User: How does a binder grip a surface where greasy strand residues sit among acidic side chains that prefer to stay in water? My target is a VOC family protein from Pseudomonadota, and my design is a helical minibinder of 72 residues.

Target: MIGLDHLVIRCRDHDTMARFYCDVIGGTVDRHNEPIGLLQIRVGAHLVDLITVDGKLGQRGGVAPGQEGRNLDHFAIQITPFDDEALRAHLAAHNVTIVESGDRYGAEGSGPSIYCLDPEDNIVELKGPSDGVRAANRSETRKQRKL

Starting design: MPFERLSEKERAELIRRLAKRLSKGSIRAFVRLMRIFRGDKEIESLMRKGLEEGDRKKLVKDLAKVLKRRAR

Co-folded model of the target and the binder:
Amino acid sequence: MIGLDHLVIRCRDHDTMARFYCDVIGGTVDRHNEPIGLLQIRVGAHLVDLITVDGKLGQRGGVAPGQEGRNLDHFAIQITPFDDEALRAHLAAHNVTIVESGDRYGAEGSGPSIYCLDPEDNIVELKGPSDGVRAANRSETRKQRKL
Amino acid sequence: MPFERLSEKERAELIRRLAKRLSKGSIRAFVRLMRIFRGDKEIESLMRKGLEEGDRKKLVKDLAKVLKRRAR
């Protein structure tokens, strides 16, 4: 197993969502299959796929996502560089709402994070460089100290 | 049911429930409250300050004060 390959987000508006994931996040359109309502955006080594809720693929999911009952609470995108002041200015220039921030543990350890909203109120965590210390390693180090 | 179709009492109850979740750290509750109060400059400023200070319980107390004042 290598890792996650892609995420598929059901959305109402490809244009506004694509502008966010391209202009704000820095992704690039990888493929656009308009007849089935599929827009694939490359984000680093992976894809964020956008399917329209009224398109052929998106209709399989039923009603459009509301504010409650969302299965995906948030997802995180690793970004570099992470300059807190510059990143906040970048988000403000694109009218992107920040809803939380602080240090967070992730796949490569702990590091700074900013949580923002995409245009359809999905919570996207922008995660900066991590300290490289995974929780399992910390637990083993703590156990060694207790011995 | 959409927030705009709720009665005054139903709206107050929803806001109270969201505020309780917010005090416990719910990001989704924060987002919902921002959408409910979109265009309300006083509450928008209050929520930005609460985010900057990182004190969700104080944010909820300040929000409750504003709403109680407006109910008169």

Expert: It has to cover the nonpolar groups while leaving the charges solvated or paired. Every structure and binding effect here is a model prediction, not an experimental finding.

User: Each trial mutates the running best, initially the starting design. Should I expect isoleucine 27 to leucine with arginine 28 to threonine to change binding?

Expert: Yes, predicted binding is far worse. In binder helix 2, Ile27 rests against target Val99, Glu100, Tyr115 and Ile123, while Arg28 hydrogen-bonds to target Gln67 and the Asp121 backbone. Threonine is probably too short for those bonds, but the variant has no reliable placement to show this.

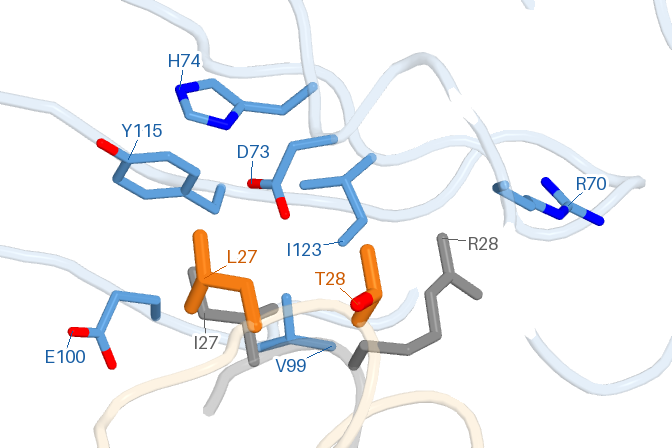
Isoleucine 27 to leucine and arginine 28 to threonine, old side chains gray and new orange, with target residues including Arg70, Tyr115 and Ile123 in blue. Throughout, dashed lines are the polar contacts of just the one model drawn; the discussion ignores those that don't recur across predictions.

User: Does isoleucine 27 to arginine with arginine 35 to tyrosine damage the interface?

Expert: Yes, predicted binding suffers badly, and the docking becomes uncertain. Arg27 brings charge to a largely nonpolar patch, and Tyr35 cannot keep the salt bridge to target Asp121. Either could be responsible.

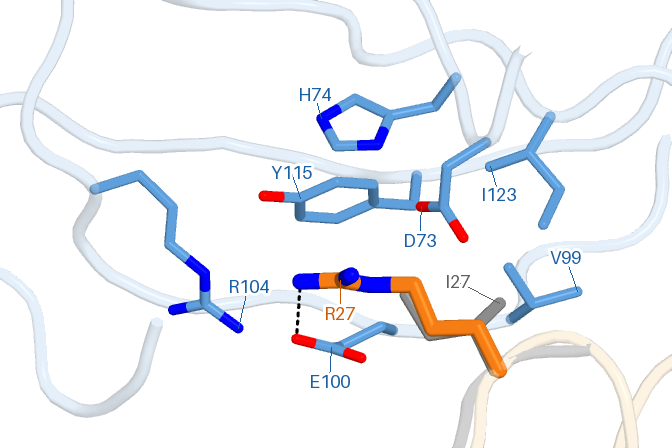
Isoleucine 27 to arginine, near target Val99, Tyr115 and Ile123.

User: Does the variant with valine 31 to histidine and leucine 51 to isoleucine lose affinity?

Expert: Yes, much of its predicted affinity goes, along with any dependable pose. Binder Val31 meets target Leu117 and Asp121, and Leu51, in helix 3, meets target Ile98 and Val99. Histidine may be too large and polar, though isoleucine's branching could also matter.

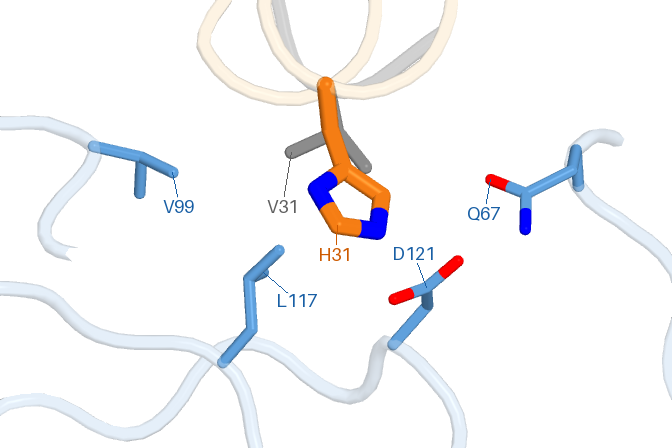
Valine 31 to histidine, overlaid on the earlier pose beside target Leu117 and Asp121.

User: With isoleucine 27 to leucine and arginine 32 to tyrosine, is binding tighter than in the running best?

Expert: Yes, it is predicted to be tighter, and both mutations carry forward. Leu27 keeps isoleucine's partners except target Val99. Tyr32 lies against target Gln67 and Glu68 without arginine's salt bridge. Binder helix 1 adjusts around that glutamate: Leu14 touches it, Arg17 pairs with its charge, and Arg21 trades its salt bridge for a backbone hydrogen bond. Neither mutation earns sole credit, but tolerance of Leu27 suggests that Thr28 caused the first trial's loss.

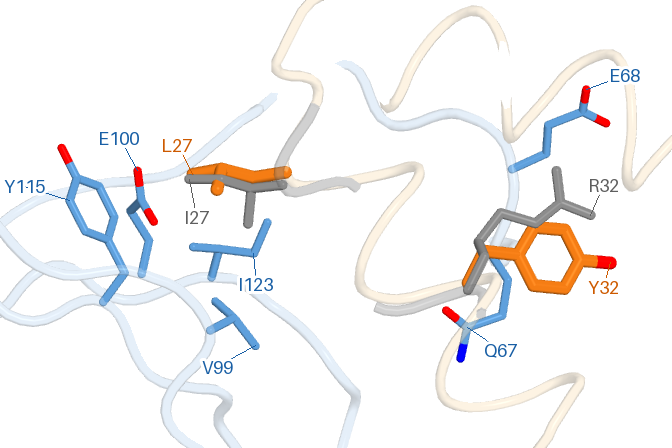
Isoleucine 27 to leucine and arginine 32 to tyrosine, with target Gln67, Glu68 and Tyr115.

User: Would arginine 17 to tyrosine with arginine 21 to lysine be preferred over the running best?

Expert: No, the running best is predicted to bind better. Tyr17 touches and hydrogen-bonds to target Glu68 instead of forming a salt bridge. Lys21 supplies such a bridge, while binder Leu14 loses contact. These exchanges do not clearly explain the decline.

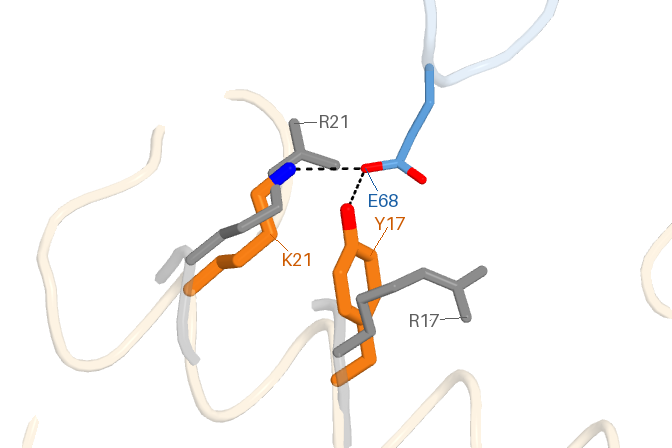
Arginine 17 to tyrosine and arginine 21 to lysine, beside target Glu68.

User: Should I prioritize leucine 51 to valine with arginine 56 to lysine?

Expert: Yes, predicted binding rises, making this the running best. Leu51 touches target Val99 and Glu100 at this stage, whereas Val51 touches Ile98 and Val99, possibly a better nonpolar match. In binder helix 4, Lys56 preserves the salt bridge to target Glu100 and the hydrogen bond to the Val99 backbone. Binder Arg21 returns to a salt bridge with target Glu68, which loses its packing with binder Leu14 and Arg28. The gain belongs to the pair.

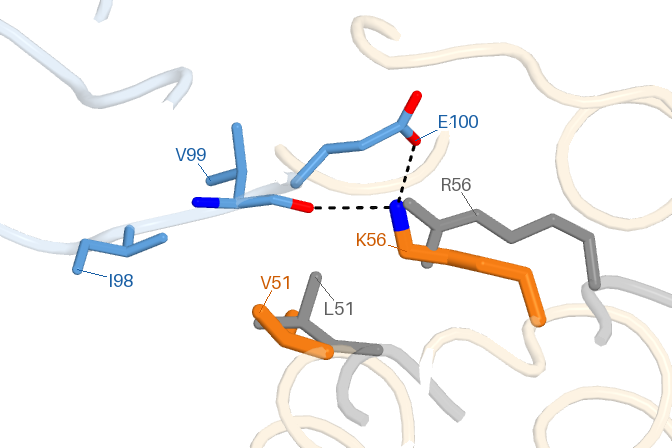
Leucine 51 to valine and arginine 56 to lysine, with target Ile98, Val99 and Glu100.

User: Should I expect arginine 5 to alanine with leucine 6 to methionine to leave binding intact, or change it?

Expert: Predicted binding stays about the same, so neither is kept. Both sit in a binder loop with no lasting target contact before or after.

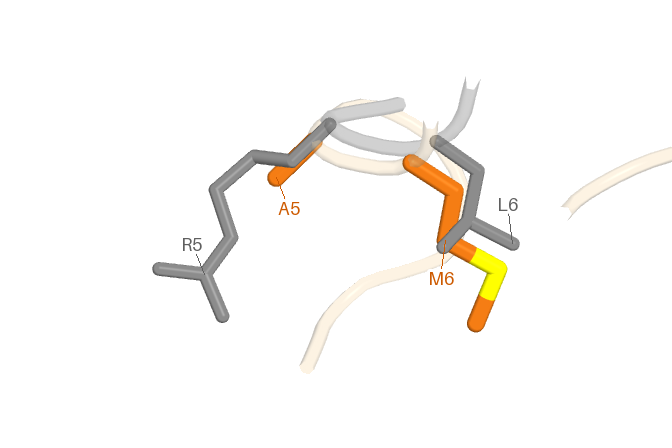
Arginine 5 to alanine and leucine 6 to methionine, with no target residue nearby.

User: Can you tell me whether arginine 21 to tyrosine with lysine 56 to glycine damages the interface?

Expert: It does, severely, in the prediction, and no convincing complex forms. The charges paired with target Glu68 and Glu100 both disappear, and glycine may also loosen helix 4.

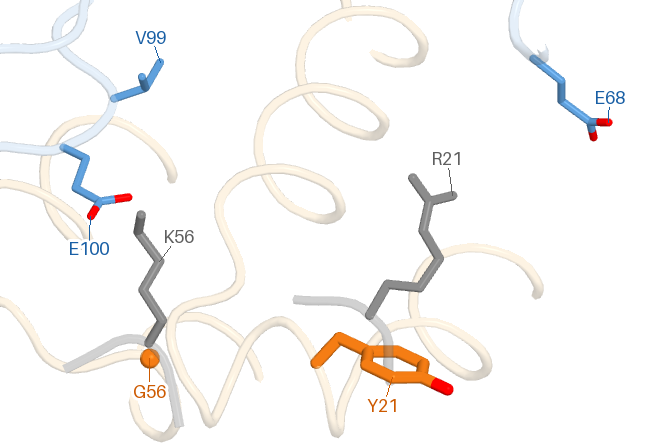
Arginine 21 to tyrosine and lysine 56 to glycine, with target Glu68, Val99 and Glu100.

User: Does glutamate 8 to proline with serine 45 to alanine cost affinity?

Expert: No, computed affinity is roughly preserved, and the running best stands. These positions, in binder helices 1 and 3, make no steady contact with the target in either version.

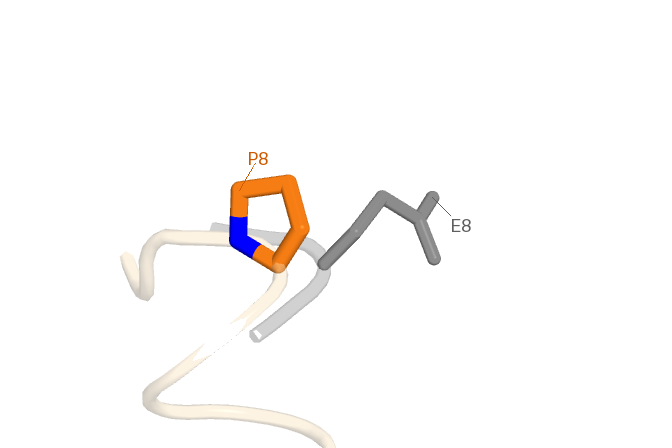
Glutamate 8 to proline, with no target residue close enough to draw.

User: Does arginine 38 to lysine with lysine 49 to arginine tighten binding?

Expert: No, modelled binding is about as tight, so neither carries forward. The swaps, in a binder loop and helix 3, conserve charge and stay off the interface.

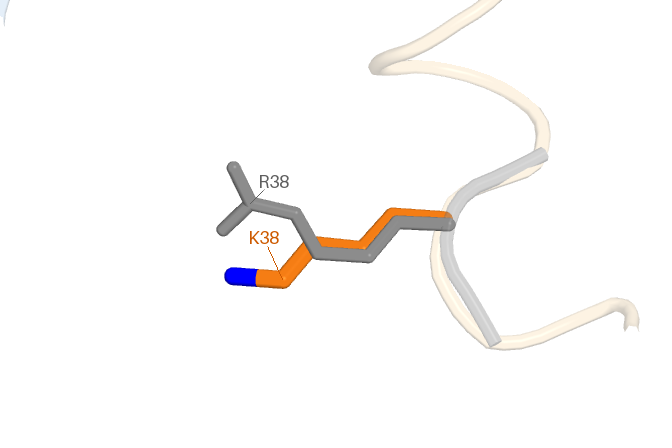
Arginine 38 to lysine, with no target residue in range.

User: Would phenylalanine 30 to leucine with methionine 34 to phenylalanine be preferred for engaging the target?

Expert: No, neither design is predicted to bind better, and the running best stays. Leu30 retains contact with target Val99, and Phe34 reaches it as well as target Thr97. Binder Lys56 loses its backbone hydrogen bond, perhaps offsetting the added packing.

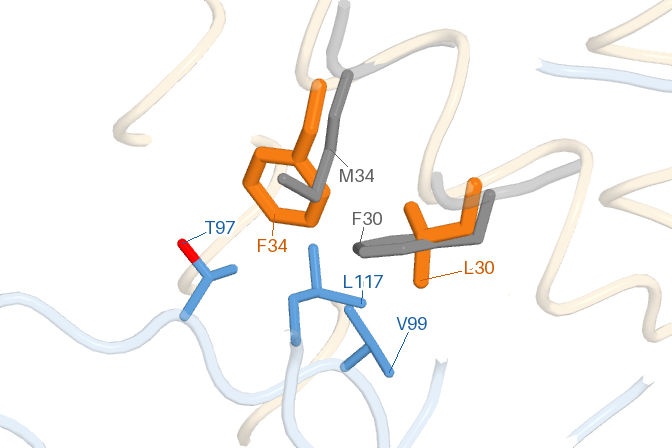
Phenylalanine 30 to leucine and methionine 34 to phenylalanine, with target Thr97, Val99 and Leu117.

User: Should I prioritize valine 31 to leucine with valine 51 to leucine?

Expert: No, predicted binding falls sharply, leaving no trustworthy pose. Binder Val31 fits against target Leu117, Asp121 and Ile123. Since earlier designs accommodate Leu51, crowding by Leu31 is the likelier cause.

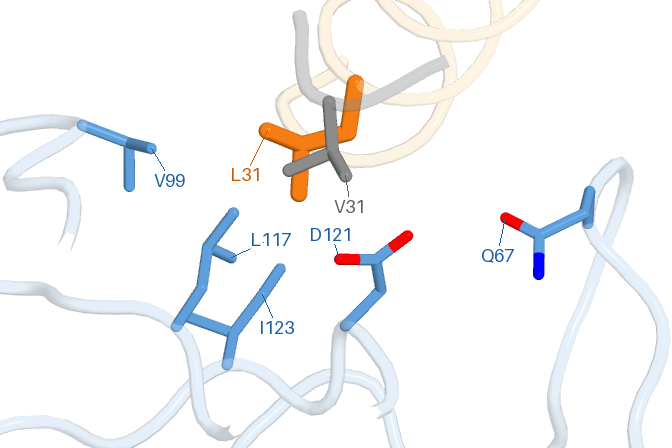
Valine 31 to leucine, among target Leu117, Asp121 and Ile123.

User: Should I expect leucine 27 to tryptophan with valine 51 to leucine to change binding?

Expert: Yes, the prediction is much worse, with the binder's position unresolved. Leu51 is tolerated earlier, so tryptophan's double ring probably overfills the space Leu27 occupies by target Glu100, Tyr115 and Ile123.

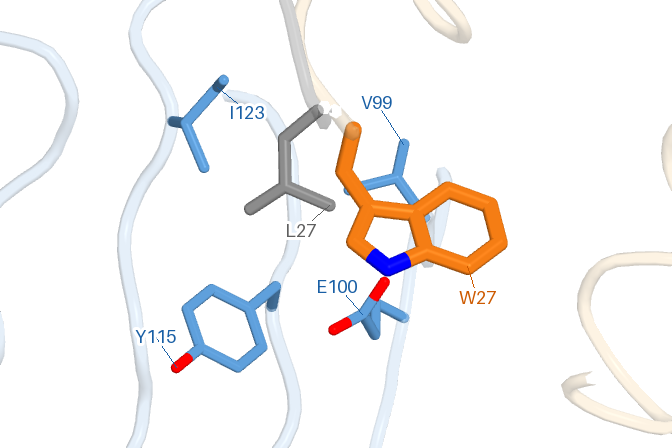
Leucine 27 to tryptophan, overlaid on the earlier pose near target Tyr115 and Ile123.

User: Does arginine 28 to leucine with valine 51 to tyrosine harm the interface?

Expert: Yes, modelled binding suffers greatly, and no clear arrangement emerges. Leucine cannot make Arg28's side-chain hydrogen bonds, and tyrosine may be too bulky against target Ile98 and Val99.

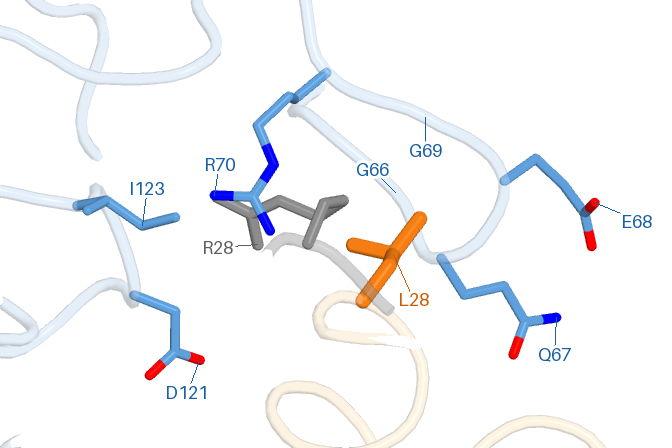
Arginine 28 to leucine, near target Gln67, Arg70 and Asp121.

User: Is affinity lost with arginine 28 to glutamate and valine 31 to isoleucine?

Expert: Yes, the predicted loss is large and the pose unreliable. Binder Arg28 lies near target Arg70, so reversing its charge might seem helpful, but glutamate cannot donate a hydrogen bond to the target's Asp121 backbone and may repel its side chain. Ile31 could add crowding.

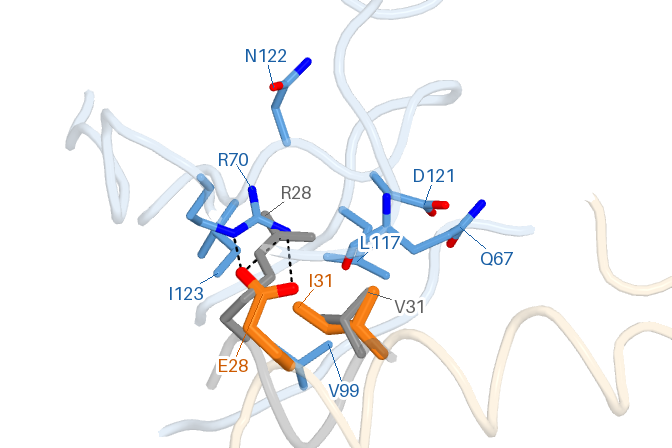
Arginine 28 to glutamate and valine 31 to isoleucine, with target Arg70, Leu117 and Asp121.

User: Does arginine 21 to tyrosine with arginine 28 to valine give tighter binding?

Expert: No, expected binding is far weaker, without a credible docking. Losing Arg21's salt bridge to target Glu68, Arg28's hydrogen bonds, or both could explain it.

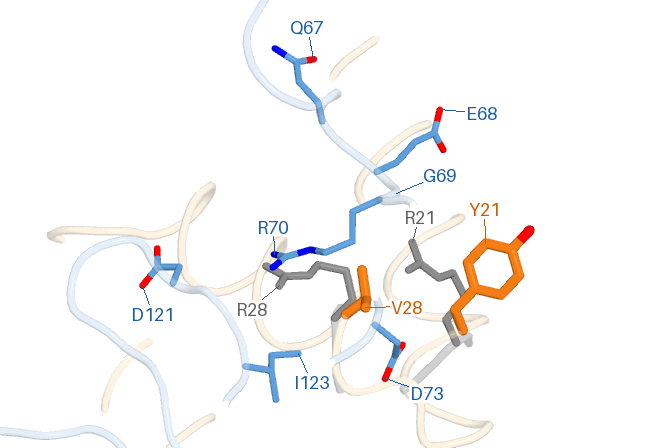
Arginine 21 to tyrosine and arginine 28 to valine, with target Gln67, Glu68 and Asp121.

User: Would leucine 27 to lysine with valine 31 to asparagine be preferred?

Expert: No, the running best is predicted to bind far better, and the variant finds no definite position. Polar groups replace the hydrocarbon covering target Tyr115, Leu117 and Ile123, and burying them is probably costly.

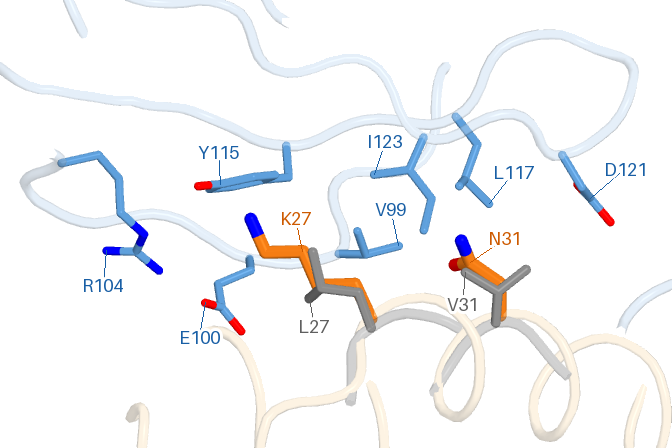
Leucine 27 to lysine and valine 31 to asparagine, overlaid on the earlier pose by target Tyr115, Leu117 and Ile123.

User: Which design is best overall?

Expert: The one combining isoleucine 27 to leucine, arginine 32 to tyrosine, leucine 51 to valine and arginine 56 to lysine. Its predicted binding is far better than the starting design's, with moderate confidence in the interface.

Final design: MPFERLSEKERAELIRRLAKRLSKGSLRAFVYLMRIFRGDKEIESLMRKGVEEGDKKKLVKDLAKVLKRRAR

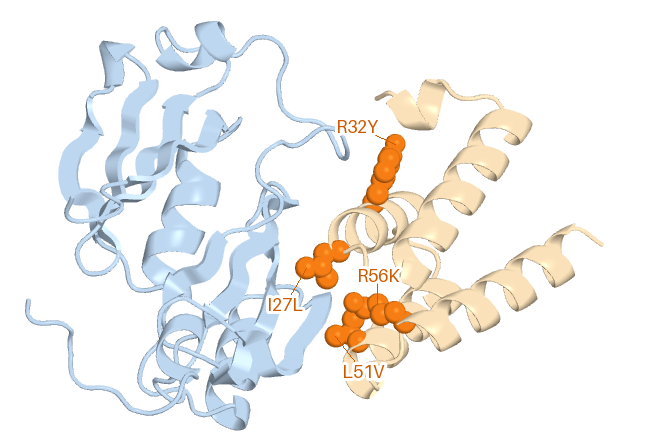
The final complex, target pale blue and binder pale orange, with side chains that differ from the start as orange spheres.

User: What does this target want from a binder?

Expert: The predictions favor a closely fitted nonpolar center: binder Leu27 and Val31 over target Tyr115, Leu117 and Ile123, and Val51 against target Ile98 and Val99. Binder positions 30 and 34 allow some hydrophobic variation, while Tyr32 covers target Gln67 and Glu68.

Around that center, they favor positive side chains, with binder Arg21, Arg35 and Lys56 pairing with target Glu68, Asp121 and Glu100 respectively, and binder Arg28 donating hydrogen bonds. Paired mutations leave individual blame uncertain, but the predictions argue against replacing Arg28, enlarging Val31 or making it polar, putting charge or a bulky ring at binder position 27, and stripping away the salt bridges.